# Substitutions in a nanobody directed at a cyanobacterial single-stranded DNA-binding protein

The target is the single-stranded DNA-binding protein of Synechococcaceae cyanobacterium SM2_3_2, from a family that protects exposed DNA strands during replication and repair.

Target sequence: MNQVILIGHLTANPESRYFASGANVTHFRIAVDRPKPRENQPQTDFFHCQAWGKLGDIISEFTRMGHQVAVQGSIHIESYDYEGQLRWKTYVKAENVRFLTSKAEATRLTEVREATAV

The binder is a 123-residue nanobody that starts as: QVQLQESGGGLVQAGGSLRLTCALSERDLSRYLVGWFRQPPGKEREFVASLRWRSGNTHYTDSVKGRFTISRDNAENTLYLQMNSLKTEDTAVYYCAAKKFSSRSDYSSRFYWGQGTQVTVSS

Folding the sequences together gives this model.
């Protein structure tokens, strides 16, 4: 069994990539605060997440930096060569996402940003 | 079905600029993701940039960030790609693409494609 559940805030707007085949992936990173960090320890963990297909498009459309989400998925670890060295990346493959920032708050943040830019 | 027609390609020297234009036949693009792909010589078609029509949100492949800008004109249903600081590696046939996005009932994973416009960057 490979299951993870995370609740956190997006650290930046999601980034999407599209392939000529019609496939798509959305990358996003969430910050999850540690419950009781020690003074000399990190306060927050950062998780790279990927969402594919329809879920990826929904995340890309409806979430922005600062939004809170709950992510359910699996942890994936992949190795790759970089300049002759073996490197590892770990990410959460999202299977379900729940938006925890209210629609009203999400809309207000977007409207304030657009009004300021004009 | 949305129809797409690209224009604005041509021959340009490295460091130069071009602006590509894509006319889209659909009058209500609010439910569309639109974008640009390119096919370099001897390679498969690859993603360049996308724009979610309703929100204006954009995404870029890493190799073009800071050099290319995707934009739209809502009134004319027109998509643009401003390409600055062009490199020989940017030589490709550039395709305008659109897919209809609906979160629930009208989702499609398939792109509609234009015919393509050649961009050639010489050293």
């Amino acid at each position: 069994m490979n299951q993870v559940i995370l609740i956190g805030h997006l650290t930046a707007n999601p980034e999407s990539r599209y392939f000529a085949s019609g496939a798509n992936v959305t990358h996003f990173r969430i910050a999850v605060d540690r419950p009781k960090p020690r003074e000399n320890q990190p306060q927050t963990d950062f998780f790279h997440c990927q969402a594919w297909g329809k879920l990826g498009d929904i995340i890309s459309e409806f979430t922005r930096m600062g939004h809170q989400v709950a992510v359910q998925g699996s942890i994936h670890i992949e190795s790759y060569d970089y300049e002759g060295q073996l490197r590892w990346k770990t990410y959460v493959k999202a299977e379900n996402v729940r938006f925890l920032t209210s629609k009203a708050e999400a809309t207000r943040l977007t409207e304030v940003r657009e009004a300021t830019a004009v | 079905q949305v129809q797409l027609q690209e224009s604005g390609g041509g021959l340009v020297q490295a460091g130069g600029s071009l602006r590509l234009t894509c006319a889209l036949s659909e009058r209500d693009l609010s439910r569309y993701l639109v974008g640009w792909f390119r096919q370099p010589p001897g390679k498969e078609r690859e993603f360049v940039a996308s724009l979610r029509w309703r929100s204006g949100n954009t995404h870029y492949t890493d190799s073009v960030k800071g050099r290319f800008t995707i934009s739209r004109d809502n009134a004319e249903n027109t998509l643009y790609l401003q390409m600055n600081s062009l490199k020989t590696e940017d030589t490709a046939v550039y395709y305008c693409a659109a897919k209809k996005f609906s979160s629930r009932s009208d989702y499609s994973s398939r792109f509609y494609w234009g015919q393509g416009t050649q961009v050639t960057v010489s050293s």

Numbering is sequential along each chain and follows no antibody scheme. The target site joins a largely β-strand stretch, from Pro14 to Asn24, to a helical surface bearing Lys54, Asp57, Ile58, Ser60, Glu61 and Phe62. All structures and binding changes are computational predictions, with no laboratory measurement behind them. Each mutant is made from, and compared with, the best design so far, called the incumbent.

## Leu33Phe

Leu33Phe, in CDR1, is predicted to diminish binding. The leucine rests against target Tyr18, whereas the mutant cannot be placed reliably on the target. A rigid aromatic ring may be too bulky for the space beside that tyrosine.

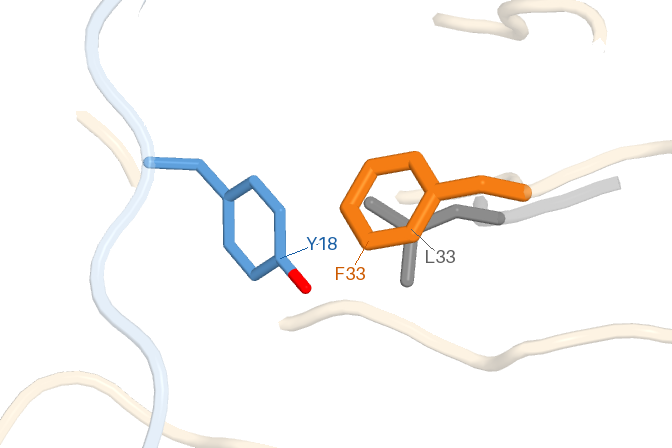
Leu33Phe beside target Tyr18, with the old side chain gray, the new one orange and the target's residues blue, as in all close-ups. Here and below, any dashes link polar atoms that lie close in one sampled model; the description keeps to bonds found in a majority of the models.

## Tyr107Trp

With Tyr107Trp, in CDR3, predicted binding is about the same, and the incumbent stays. Tryptophan keeps the tyrosine's packing against target Lys54 and Asp57 and its hydrogen bond to Asp57, but loses the bond to Asn24. New packing on target Gly53, and between binder Arg104 and target Lys54, may offset that loss.

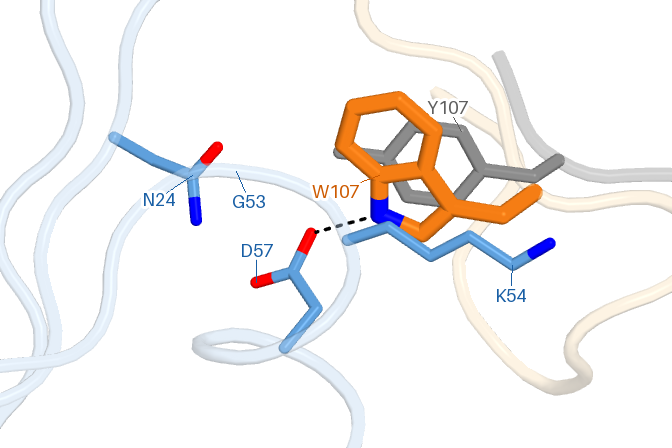
Tyr107Trp with target Asn24, Gly53, Lys54 and Asp57.

## Leu33Ile

Leu33Ile leaves predicted binding essentially unchanged and is not kept. Isoleucine still meets target Tyr18 and also reaches Asp57. Binder Arg52 gains contacts with both, while binder Phe47 loses its packing on target Arg17. The position appears to accept another aliphatic side chain of the same size.

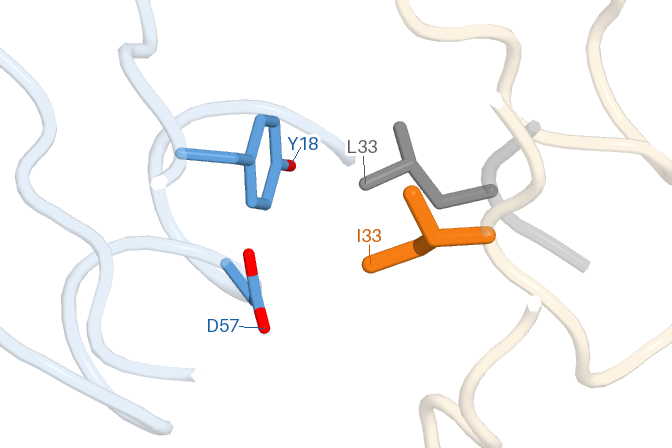
Leu33Ile with target Tyr18 and Asp57.

## Lys99Tyr + Tyr107Ser

The Lys99Tyr + Tyr107Ser mutant is a far poorer predicted binder. In the incumbent, both CDR3 residues engage target Asp57, the lysine through a salt bridge and the tyrosine through a hydrogen bond. The mutant yields no trustworthy arrangement, perhaps because that carboxylate loses its partners, although the two effects cannot be separated here.

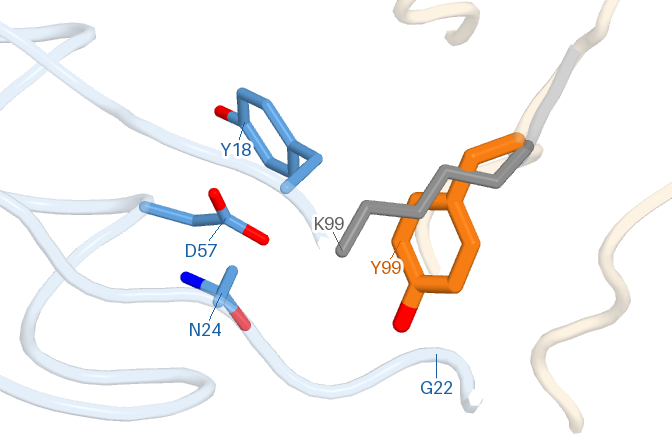
Lys99Tyr laid onto the incumbent's pose, with target Tyr18, Gly22, Asn24 and Asp57.

## Leu33Lys

Predicted binding is much weaker with Leu33Lys, and the mutant's placement is uncertain. Although target Asp57 is nearby, burying a charge where leucine covers target Tyr18 probably costs more than any ion pair could return.

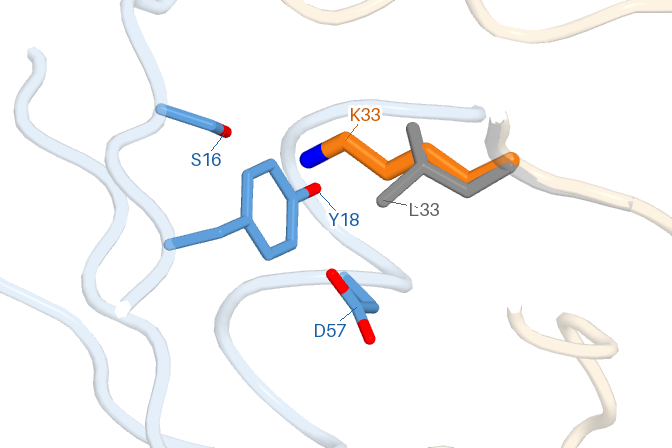
Leu33Lys superimposed on the incumbent's pose, near target Ser16, Tyr18 and Asp57.

## Lys99Ser + Phe101His

Lys99Ser + Phe101His is predicted to diminish binding sharply, and no dependable complex emerges. Serine cannot reproduce the lysine's salt bridge to target Asp57, and histidine is more polar than the phenylalanine lying against target Asp57 and Ile58. Either change could be responsible.

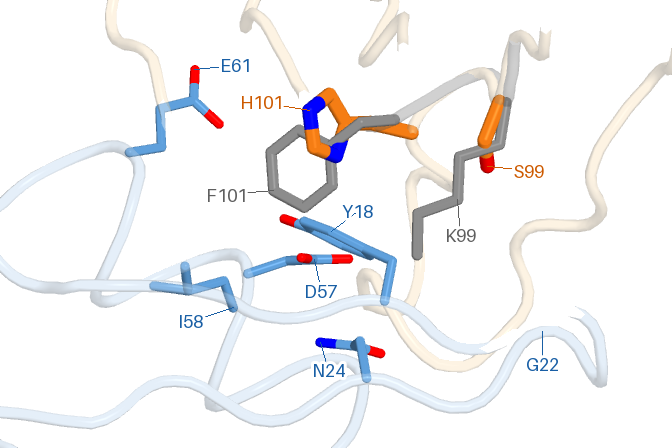
Lys99Ser + Phe101His laid onto the incumbent's pose, with target residues including Tyr18, Asp57 and Ile58.

## Lys99Arg + Ser103Pro

Lys99Arg + Ser103Pro gives a better predicted binder, which becomes the incumbent. Arginine preserves the salt bridge to target Asp57 and the packing on Tyr18, and adds a hydrogen bond to the backbone of target Gly22. Proline retains the serine's backbone hydrogen bond to target Lys54 and brings its nonpolar ring against Ile58. It may also stiffen CDR3, but the gain can be assigned only to the pair.

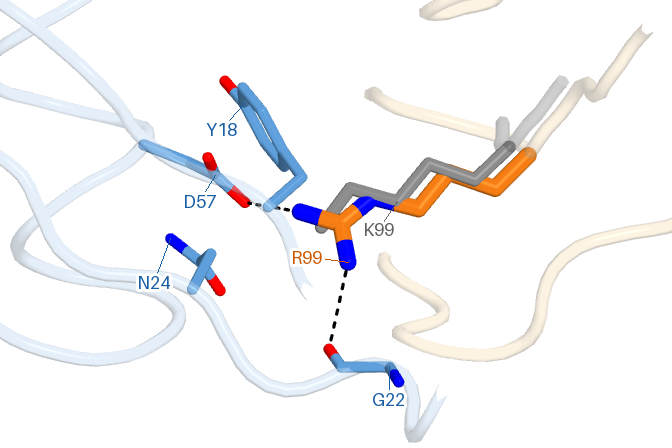
Lys99Arg with target Tyr18, Gly22, Asn24 and Asp57.

## Tyr107Ser

Tyr107Ser alone makes little difference to predicted binding and is not adopted. The hydrogen bonds to target Asn24 and Asp57 disappear, as does the packing on Lys54 and Asp57, and binder Ser109 leaves target Gly22. These contacts seem dispensable here, which suggests that the earlier Lys99Tyr + Tyr107Ser mutant suffers mainly at position 99, though the backgrounds differ.

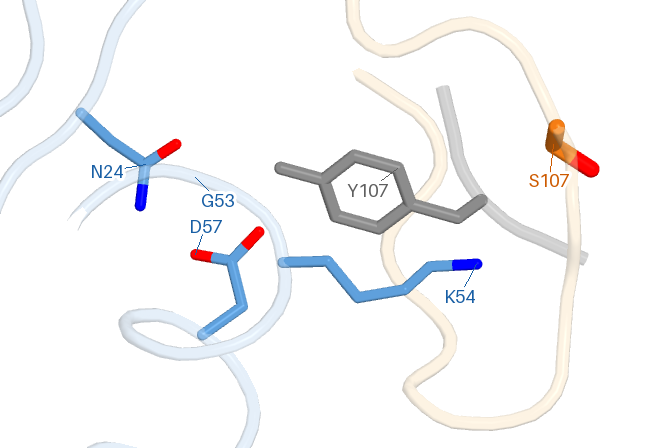
Tyr107Ser with target Asn24, Gly53, Lys54 and Asp57.

## Arg52Trp + Phe111Tyr

Predicted binding is stronger with Arg52Trp + Phe111Tyr, and both substitutions are carried forward. In CDR2, tryptophan gives up the arginine's salt bridge to target Glu61, but lies across Asp57, Ser60 and Glu61 and hydrogen bonds to Ser60. Binder Tyr111 keeps the phenylalanine's contact with target Gly22 but not Tyr18. Binder Arg99 loses touch with both, as binder Phe101 does with target Glu61. Broader coverage of the helix may outweigh these losses, but neither substitution is tested alone.

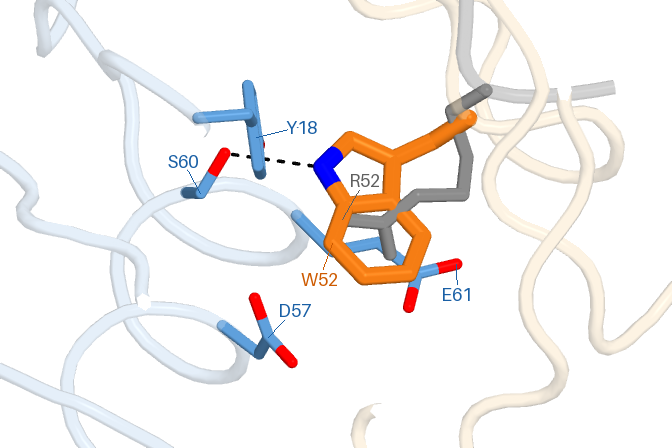
Arg52Trp with target Tyr18, Asp57, Ser60 and Glu61.

## Trp52Tyr + His59Lys

Trp52Tyr + His59Lys produces a much poorer predicted binder, with no reliable orientation on the target. The incumbent's His59 hydrogen bonds to target Ser60 and to the backbone of Pro14 and Ser16, linking the two halves of the site. A flexible lysine may fail to reproduce that geometry, and tyrosine may cover the helix less well than tryptophan.

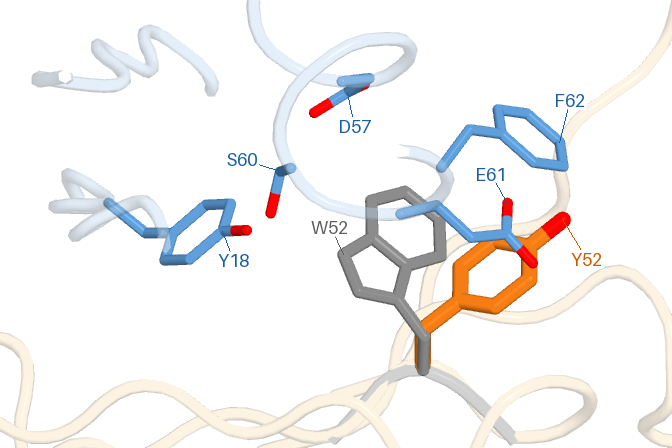
Trp52Tyr laid onto the incumbent's pose, with target Tyr18, Asp57, Ser60, Glu61 and Phe62.

## Pro103Asp + Tyr107Thr

Under Pro103Asp + Tyr107Thr, predicted binding holds roughly level, so the incumbent remains. Aspartate keeps the hydrogen bond to target Lys54, which uses the binder's backbone. Threonine, like serine before it, makes no lasting contact. Elsewhere, binder Phe101 gains packing on target Phe62, and binder Ser109 loses it on target Gly22.

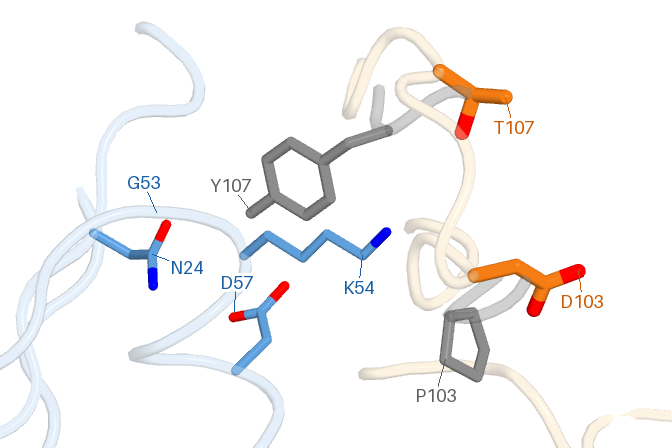
Pro103Asp + Tyr107Thr with target Asn24, Gly53, Lys54 and Asp57.

## Tyr111Asp

Tyr111Asp is predicted to diminish binding greatly. The tyrosine sits against target Gly22, while the mutant's contacts cannot be assigned with confidence. Since phenylalanine also packs here, the position probably needs a broad, uncharged surface, which a short carboxylate cannot supply.

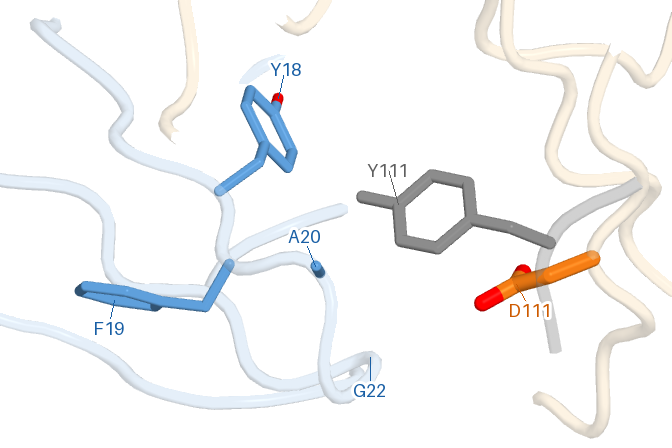
Tyr111Asp superimposed on the incumbent's pose, near target Tyr18, Phe19, Ala20 and Gly22.

## Ser50Gly

Ser50Gly, in CDR2, is predicted to boost binding and joins the incumbent. Serine touches target Tyr18, whereas glycine makes no persistent contact, so the contacts do not explain the gain. Removing the hydroxyl may give the target's ring more room or avoid burying a polar group.

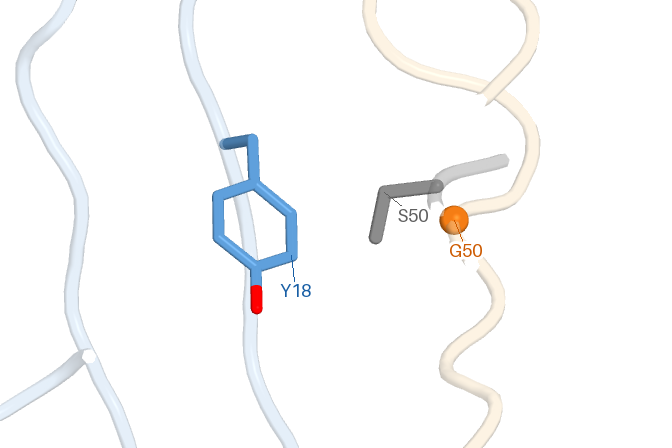
Ser50Gly beside target Tyr18.

## Trp52Arg + Tyr107Ser

With Trp52Arg + Tyr107Ser, predicted binding is far weaker. Yet arginine matches the tryptophan's hydrogen bonds to target Tyr18 and Ser60, packs on the same helical residues, and adds salt bridges to Asp57 and Glu61. Binder Phe101 also gains packing. Against this, serine forfeits the tyrosine's contacts, binder Asn57 loses a hydrogen bond to the backbone of target Glu61, and binder Ser109 leaves target Gly22. The earlier tolerance of Tyr107Ser points toward the loss of tryptophan, although the two substitutions may be harmful only together.

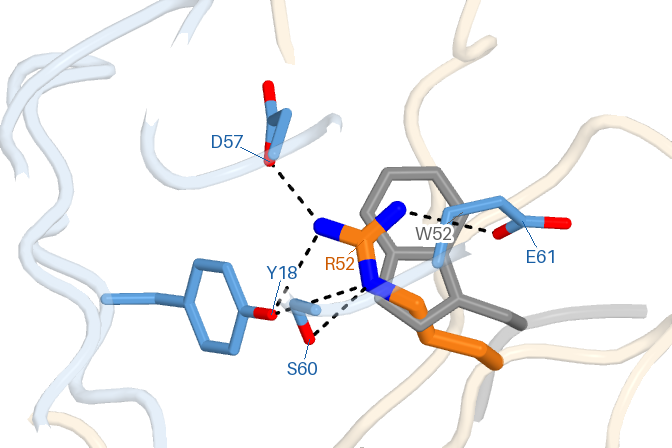
Trp52Arg with target Tyr18, Asp57, Ser60 and Glu61.

## Arg99Ile + Phe101Trp

The Arg99Ile + Phe101Trp mutant is a far poorer predicted binder and has no well-defined placement. Isoleucine cannot form the salt bridge to target Asp57, and tryptophan may crowd the space that phenylalanine fills against target Lys54, Asp57 and Ile58. Their contributions remain unresolved.

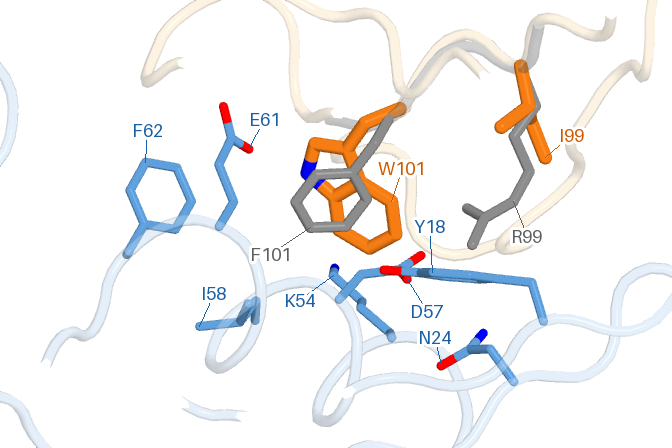
Arg99Ile + Phe101Trp laid onto the incumbent's pose, with target residues including Lys54, Asp57 and Ile58.

## Phe101Tyr

Phe101Tyr makes predicted binding weaker. The ring still meets target Asp57 and Ile58 but no longer Lys54, and binder Pro103 loses contact with target Phe62. The added hydroxyl may be poorly accommodated by this partly nonpolar patch, shifting the loop.

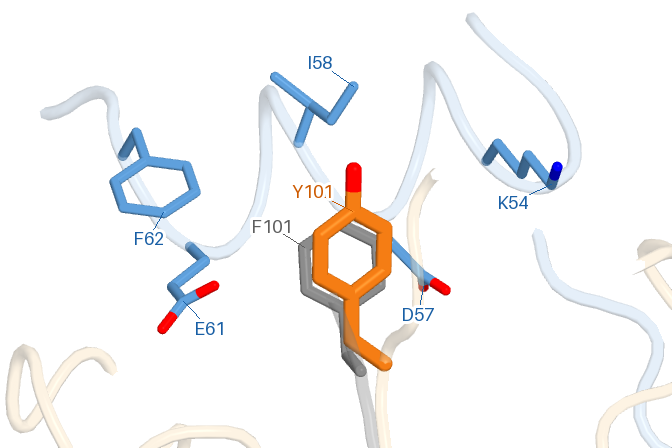
Phe101Tyr with target Lys54, Asp57, Ile58, Glu61 and Phe62.

## Ser50Gly + Arg52Trp + Lys99Arg + Ser103Pro + Phe111Tyr

The best design overall carries these five substitutions. Its predicted binding is far stronger than that of the starting nanobody, and its interface is modelled with moderate confidence.

Final sequence: QVQLQESGGGLVQAGGSLRLTCALSERDLSRYLVGWFRQPPGKEREFVAGLWWRSGNTHYTDSVKGRFTISRDNAENTLYLQMNSLKTEDTAVYYCAARKFSPRSDYSSRYYWGQGTQVTVSS

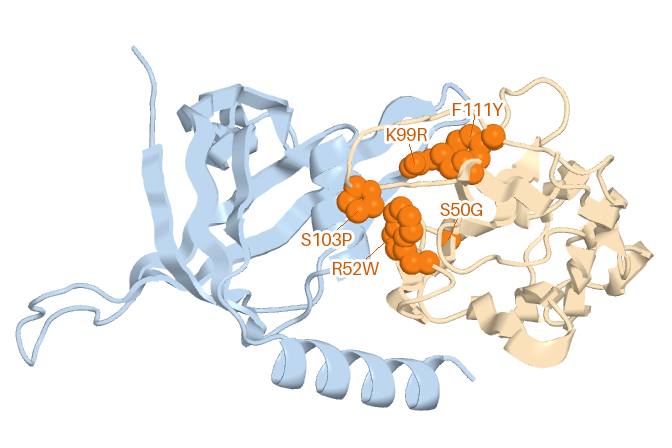
The whole final complex, with the target pale blue, the binder pale orange and the side chains that differ from the start as orange spheres.

Against the target helix, the predictions favor a positive residue at binder position 99, paired with target Asp57. Every mutant lacking this charge fares much worse, although each also carries a second substitution. They also favor phenylalanine over tyrosine at 101 and, on the evidence of paired substitutions, tryptophan at 52, with His59 retained to link helix and strand.

Around target Tyr18 and Gly22, they favor leucine or isoleucine at binder position 33, glycine at 50 and an aromatic ring at 111. Framework residues Phe37, Arg45, Phe47 and Trp113 cover target Arg17 to Ala20, and binder Asp62 and Lys65 pair with target Arg17 and Glu15, but these framework positions remain untested. Binder positions 103 and 107 appear more permissive.

The predictions argue against an aromatic ring or a positive charge at 33, a carboxylate at 111 and a neutral residue at 99. They also caution against trading Trp52 for extra salt bridges, since a longer set of contacts need not mean stronger predicted binding.